# Mutations in a nanobody modelled against a Bacteroidota N-acetyltransferase

The nanobody covered a largely helical surface of a Bacteroidota N-acetyltransferase, running from a patch of aromatic and aliphatic side chains, across a short loop, to polar residues on a strand. All structures and outcomes here were computed predictions, not laboratory measurements.

Target sequence: MNILKAETEDSELLTTITKSSKAYWGFSEEILKEWEHLLSISKDYIEKNMVYKLVENENIIGYYSYFSIDEKTIKLDNLFILPEFIGKGFGKTLMNDF

Starting nanobody: QVQLVESGGGLVQAGGSLRLSCAASGSIYRILLMGWYRQAPGKQRELVATITRYGNIKYADSVKGRFTISRDNAKNTVYLQMNSLKPEDTAVYYCRHIDEIPSDFLSYWGQGTQVTVSS

Computed backbone of the complex, before any changes:
Amino acid sequence: MNILKAETEDSELLTTITKSSKAYWGFSEEILKEWEHLLSISKDYIEKNMVYKLVENENIIGYYSYFSIDEKTIKLDNLFILPEFIGKGFGKTLMNDF
Amino acid sequence: QVQLVESGGGLVQAGGSLRLSCAASGSIYRILLMGWYRQAPGKQRELVATITRYGNIKYADSVKGRFTISRDNAKNTVYLQMNSLKPEDTAVYYCRHIDEIPSDFLSYWGQGTQVTVSS
């Protein structure tokens, strides 16, 4: 299990993880379908931000991202885990890396 | 709860430039989309440019290459740089945000700023 810098080709997988996690945490399928264009993670976003993926058995199972507010402060932007891996400590593993 | 304040509109000659700004204040959660729409007299409101939090940008065909949208997520602010302005760009320009709230999304609009391009 490794935490690695995300690559631009991961954009579609990160988008899938984002949508699946939001569905698990209470967004209805109807709302997600209506607004899914807002949730697409672009290649440009991955290039320009600090994005890290959690990889297990060569599969991306979660990721986080952050940006700087000022010289001393960073803000977590995203933290998402695939639903089948929620509650197994992987979210804590990502937060410890952050 | 959320208020959007536009600035930067005005009167400019054709070929000129303007920069619009829109800042959000109030009970802001997580802004996924910021953008600009415009409405000329007697016409329907139309999309000019949008940018998502995750880097997806859309422009109306009529402004591609002339207008540039950008956002500052830390300041909840969106900008529209308008170059090579034409008389047909004359309109009221409205700022729009789409915020994420628990299990839903909400849309907010500014009150608009007038842009007038004289020939």
């Amino acid at each position: 299990m490794n935490i690695l810098k995300a690559e631009t080709e991961d954009s579609e997988l990160l988008t899938t993880i984002t949508k699946s996690s939001k569905a698990y945490w209470g967004f209805s399928e109807e709302i997600l379908k209506e607004w899914e264009h807002l949730l697409s993670i672009s290649k440009d976003y991955i290039e320009k931000n600090m994005v890290y993926k959690l990889v297990e058995n060569e599969n991306i199972i979660g990721y986080y991202s952050y940006f700087s507010i000022d010289e001393k402060t960073i803000k977590l932007d995203n933290l998402f885990i695939l639903p089948e891996f929620i509650g197994k400590g992987f979210g804590k593993t990502l937060m410890n890396d952050f | 709860q959320v208020q959007l304040v536009e600035s930067g509109g005005g009167l400019v000659q054709a070929g000129g430039s303007l920069r619009l700004s829109c800042a959000a204040s109030g009970s802001i959660y997580r802004i996924l989309l910021m953008g600009w729409y415009r409405q000329a007299p007697g016409k329907q409101r139309e999309l000019v440019a949008t940018i998502t939090r995750y880097g997806n940008i859309k422009y109306a065909d009529s402004v591609k290459g002339r207008f540039t949208i950008s956002r500052d997520n830390a300041k909840n602010t969106v900008y529209l740089q308008m170059n090579s302005l034409k008389p047909e760009d004359t309109a009221v320009y409205y700022c729009r945000h789409i915020d994420e709230i628990p299990s839903d999304f909400l849309s907010y609009w500014g009150q608009g700023t007038q842009v007038t391009v004289s020939s």

Numbering is sequential along each chain, without an antibody scheme. Initially, the binder's CDR3 loop covered target Phe27, Ile31, Trp35 and Leu38, CDR2 lay along target residues 39 to 45, and arginines from CDR1 and CDR2 paired with target Asp77.

## Tyr29Phe + Phe105Glu

Modelling suggested that, upon Tyr29Phe + Phe105Glu, the binder lost much of its affinity. Binder Tyr29 had no steady contact, whereas Phe105 had rested against target Phe27, Ile31, Trp35 and Leu38. No reliable pose emerged, but a carboxylate would plausibly suit this hydrophobic patch poorly.

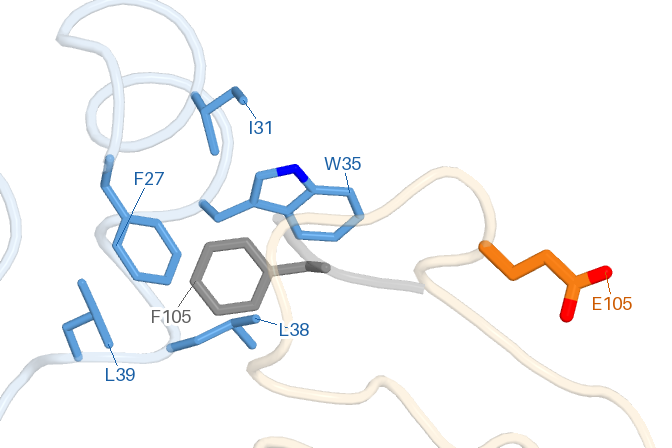
Phe105Glu is laid onto the earlier pose, with the old side chain gray, the new orange, and target Phe27, Ile31, Trp35 and Leu38 blue. Only one of the repeated predictions is pictured each time, with dashes for its possible hydrogen bonds; some don't hold up in repeat predictions, and the text doesn't count them.

## Arg53Tyr + Tyr54Trp

Against the running best, Arg53Tyr + Tyr54Trp lost heavily on predicted binding. In CDR2, Arg53 had formed a salt bridge with target Asp77, and Tyr54 had nestled among target Leu39, Ile41, Tyr45 and Asn78. The variant could not be placed confidently; lost charge or added bulk may have been responsible.

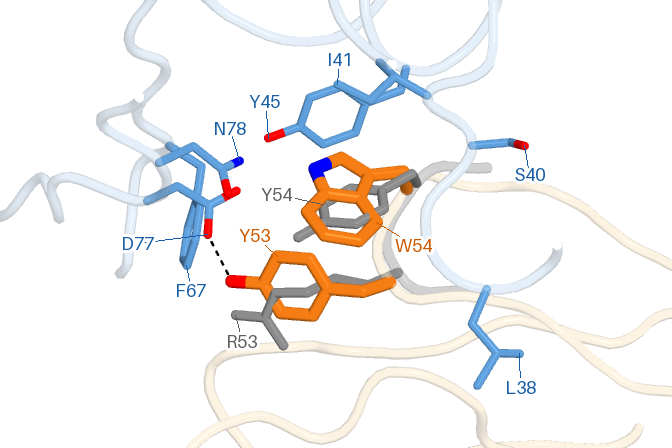
Arg53Tyr + Tyr54Trp is shown with target Ile41, Tyr45, Asp77 and Asn78.

## Arg53Lys + Ser103Thr

Arg53Lys + Ser103Thr was judged a loss for modelled binding. Binder Arg53 had paired with target Asp77, and Ser103 in CDR3 had hydrogen-bonded to the target Gly26 backbone. Lysine offers fewer hydrogen bonds and threonine adds a branch, but the uncertain pose could not distinguish these explanations.

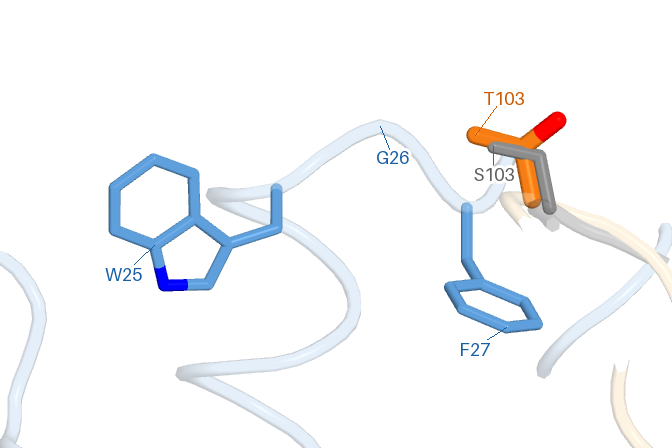
Ser103Thr is shown with target Trp25, Gly26 and Phe27.

## Leu32Arg + Asp104Ala

Predicted affinity after Leu32Arg + Asp104Ala stood far below that of the running best. Leu32 in CDR1 had contacted target Leu38, while Asp104 in CDR3 only grazed target Phe27 and Ile31. Burying a charge beside leucine may have been costly, although no dependable pose showed this.

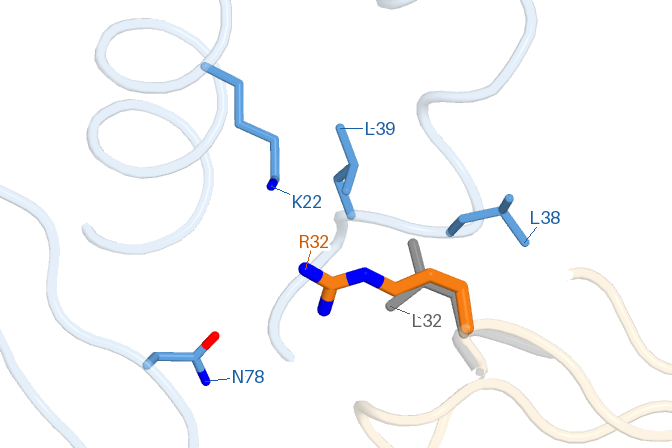
Leu32Arg is shown with target Lys22, Leu38 and Leu39.

## Tyr54Phe + Ser103Thr

Tyr54Phe + Ser103Thr was predicted to be a setback. It removed the binder hydroxyl that had bonded to target Asn78 and altered the serine facing target Gly26. The binding geometry became uncertain, and neither mutation could be blamed separately.

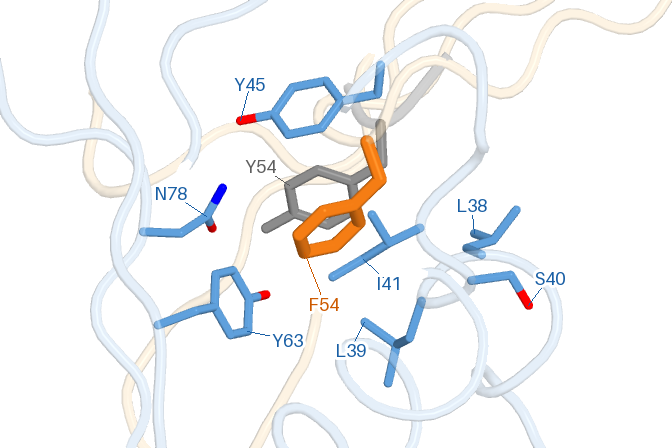
Tyr54Phe is shown with target Leu39, Ile41, Tyr45 and Asn78.

## Leu32Arg + Phe105Leu

Modelling indicated a large loss of affinity upon Leu32Arg + Phe105Leu. Both original binder residues had leaned on target Leu38. The variant found no convincing pose, perhaps because a new charge and a smaller side chain covered the hydrophobic patch less well.

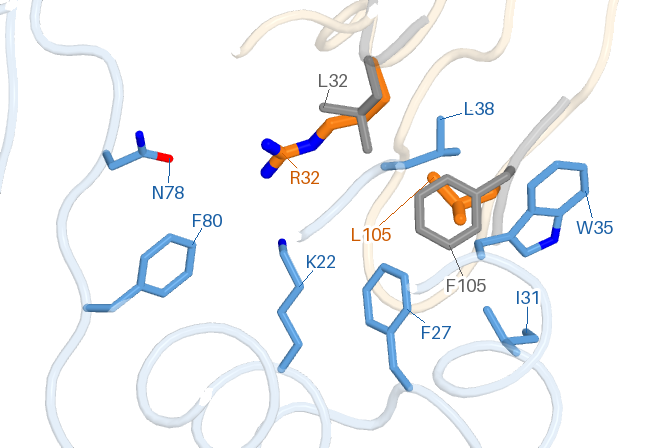
Leu32Arg + Phe105Leu is shown with target Lys22, Phe27, Trp35 and Leu38.

## Tyr54Arg + Glu100Arg

Against the running best, Tyr54Arg + Glu100Arg was expected to bind far more weakly. Glu100 in CDR3 had formed a salt bridge with target Lys22, so reversing its charge probably brought repulsion, while binder position 54 lost its well-packed ring. No reliable structure was obtained to check either inference.

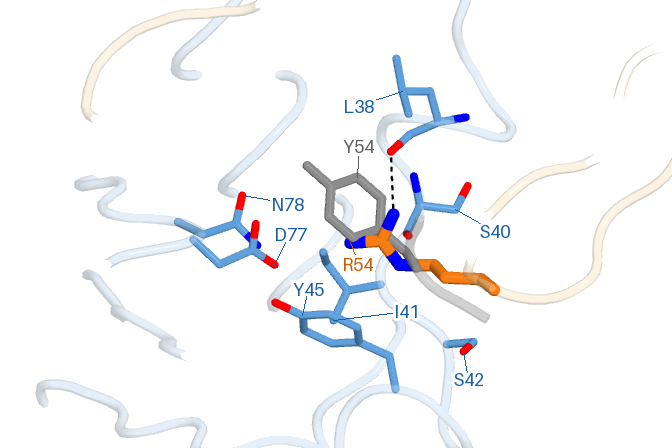
Tyr54Arg is shown with target Ile41, Ser42, Tyr45 and Asn78.

## Arg30Thr + Glu100Tyr

Arg30Thr + Glu100Tyr amounted to a large loss for computed binding. Arg30 in CDR1 had engaged target Asp77 and Asn78, and binder Glu100 had met target Lys22 and Phe27. Removing two salt bridges may explain why the pose was unresolved. The starting design remained the running best.

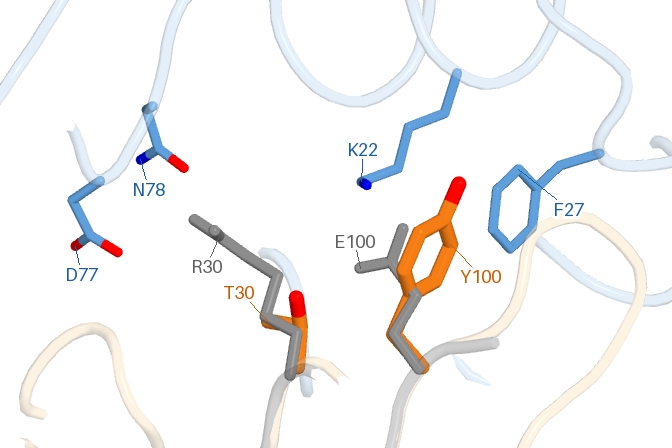
Arg30Thr + Glu100Tyr is laid onto the earlier pose beside target Lys22, Phe27, Asp77 and Asn78.

## Gly55Ile + Ile98Val

Predicted affinity after Gly55Ile + Ile98Val stood above that of the running best. In CDR2, Gly55 had only brushed target Ser42; Ile55 made a backbone hydrogen bond to it and lay against target Asp44, Tyr45 and Lys48. In CDR3, the shorter Val98 kept target Trp35 but lost Leu38. Binder Leu32 also reached target Leu39, and binder Tyr54 and Asn56 reached target Ser40. The added side chain at position 55 plausibly buried more surface, although its effect was not isolated. Both mutations were carried forward.

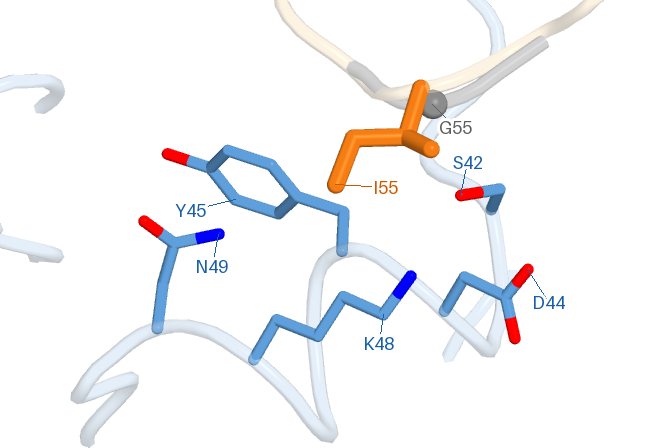
Gly55Ile is shown with target Ser42, Asp44, Tyr45 and Lys48.

## Arg53Lys + Tyr54Leu

Arg53Lys + Tyr54Leu was predicted to be a severe setback. The pose was unreliable, but leucine probably could not match the ring's broad contact with target Leu39, Ser40, Ile41, Tyr45 and Asn78, and lysine may have held target Asp77 less well.

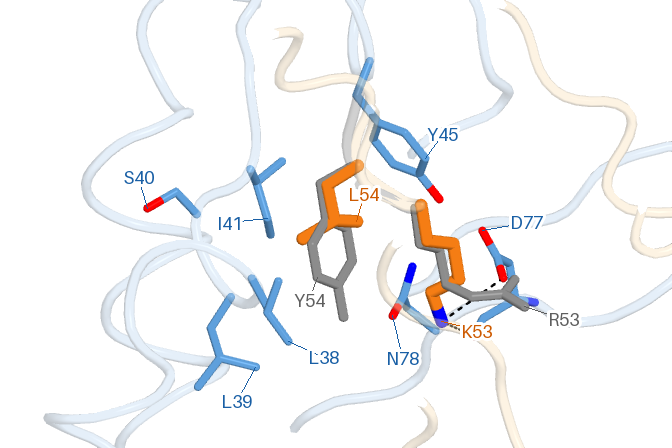
Arg53Lys + Tyr54Leu is shown with target Ile41, Tyr45, Asp77 and Asn78.

## Tyr54His + Ile55Phe

Modelling suggested that the binder lost affinity upon Tyr54His + Ile55Phe. Binder His54 still bonded to target Asn78 but left Leu39 and Ser40, while binder Phe55 lost target Tyr45. Hydrogen bonding to target Ser42 diminished, and binder Arg53 approached the like-charged target Lys75. A smaller polar ring beside a bulkier neighbour apparently seated CDR2 less well.

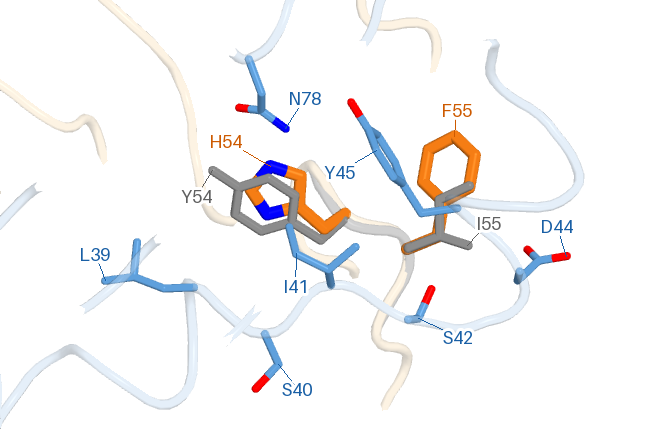
Tyr54His + Ile55Phe is shown with target Ile41, Ser42, Asp44 and Tyr45.

## Leu32Tyr + Tyr54Phe

Against the running best, Leu32Tyr + Tyr54Phe won by a wide margin on predicted binding. Binder Tyr32 retained target Leu38 and Leu39 and added packing and a hydrogen bond with target Lys22, as suits a ring with a polar tip. Binder Phe54 gave up the hydrogen bond to target Asn78 but reached Thr18.

Nearby, binder Arg53 gained hydrogen bonds to target Asn78 and the Asp77 backbone, while binder Arg30 lost its salt bridge. Because Tyr54Phe had fared worse alongside Ser103Thr, Tyr32 or the combination seemed the likelier source of the gain. Both mutations were carried forward.

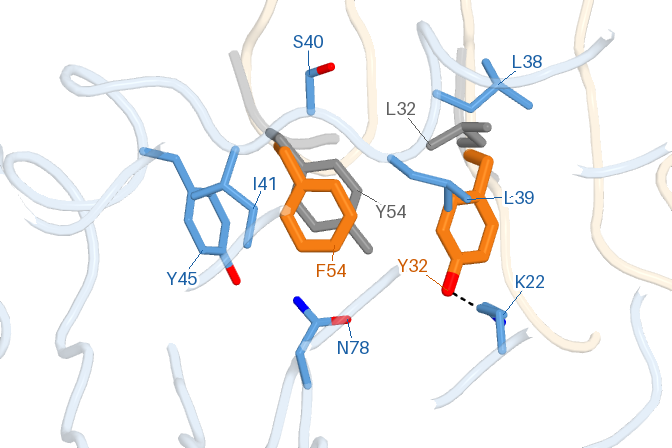
Leu32Tyr + Tyr54Phe is shown with target Lys22, Leu38, Leu39, Tyr45 and Asn78.

## Arg53Lys + Asp104Gln

Arg53Lys + Asp104Gln represented a loss for modelled binding. Binder Lys53 held target Asp77 but not Asn78, binder Gln104 only skimmed target Ile31 where aspartate had packed, and binder Phe54 left target Thr18. Charge alone may not replace arginine's branched hydrogen bonding, though Gln104 could also have contributed.

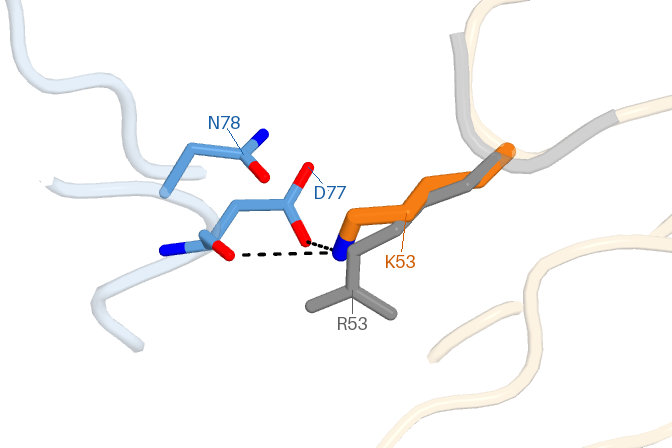
Arg53Lys is shown with target Asp77 and Asn78.

## Tyr32Ile + Thr52Ser

Computed affinity after Tyr32Ile + Thr52Ser fell far below that of the running best. Binder Ile32 kept only target Leu38, which CDR2 position 52 touched both before and after. Binder Arg53 lost its added hydrogen bonds, although Arg30 recovered its salt bridge. This supported the importance of binder Tyr32 without isolating it.

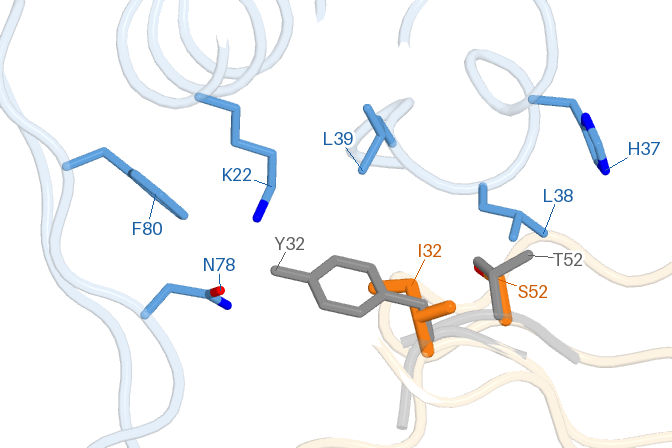
Tyr32Ile + Thr52Ser is shown with target Lys22, Leu38 and Leu39.

## Asn56Val + Asp104Asn

Asn56Val + Asp104Asn was predicted to make little difference. In CDR2, Val56 exchanged a hydrogen bond to the target Ser40 backbone for packing there, and binder Asn104 stayed against target Ile31. Neither that bond nor the negative charge appeared essential. The running best was retained.

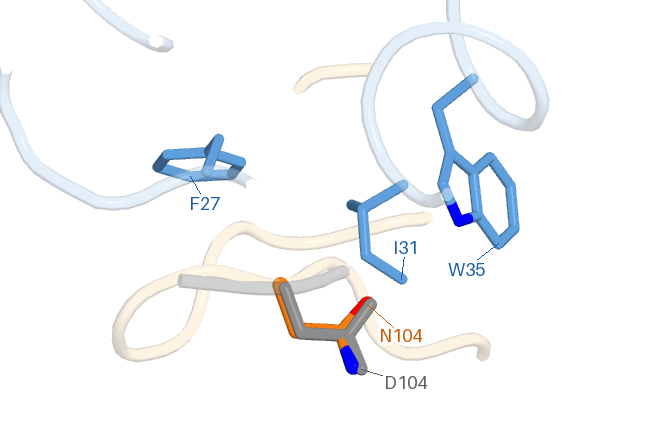
Asp104Asn is shown with target Phe27, Ile31 and Trp35.

## Phe54Leu + Ile55Gln

Modelling pointed to a steep loss of affinity upon Phe54Leu + Ile55Gln. The original binder pair had lain against target Tyr45 and bonded through its backbone to target Ser42. Losing the ring and adding a polar neighbour may have loosened this anchor, though the variant could not be positioned reliably.

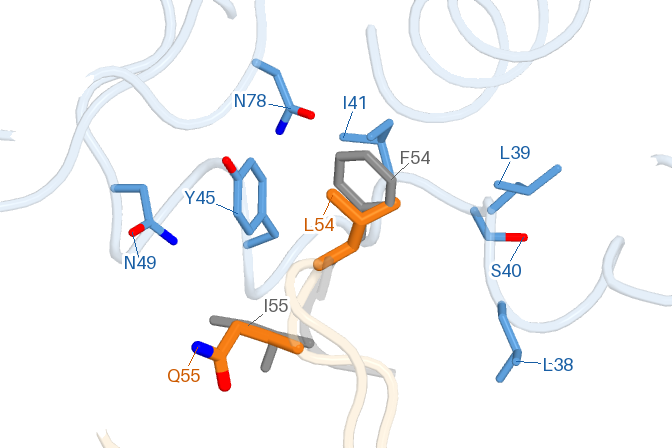
Phe54Leu + Ile55Gln is shown with target Leu39, Ile41, Tyr45 and Asn78.

## Leu32Tyr + Tyr54Phe + Gly55Ile + Ile98Val

The best design overall carried these four mutations and was predicted, with a confidently modelled interface, to bind far better than the start.

Final sequence: QVQLVESGGGLVQAGGSLRLSCAASGSIYRIYLMGWYRQAPGKQRELVATITRFINIKYADSVKGRFTISRDNAKNTVYLQMNSLKPEDTAVYYCRHVDEIPSDFLSYWGQGTQVTVSS

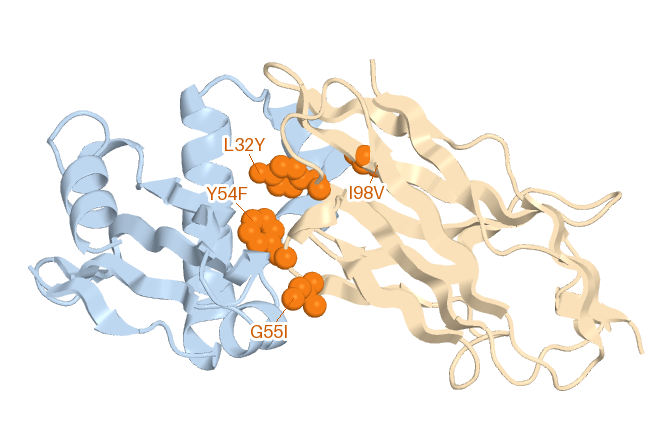
The final complex shows the target in pale blue, the binder in pale orange and the mutated side chains as orange spheres.

The predictions favored a binder with tyrosine at 32, spanning target Lys22, Leu38 and Leu39, and arginine at 53, engaging target Asp77 and Asn78. Beside these, they favored phenylalanine at 54 and isoleucine at 55, packed around target Tyr45 with their backbone bonded to Ser42. In CDR3, the preferred designs kept acidic Glu100 opposite target Lys22 and aromatic Phe105 on the hydrophobic patch, while positions 56 and 104 tolerated some change.

Because mutations came in pairs, these assignments remained inferences. With that limit, the predictions argued against arginine or isoleucine at binder position 32, replacement of Arg53, Glu100 or Phe105, leucine, histidine, arginine or tryptophan at 54, and phenylalanine or glutamine at 55.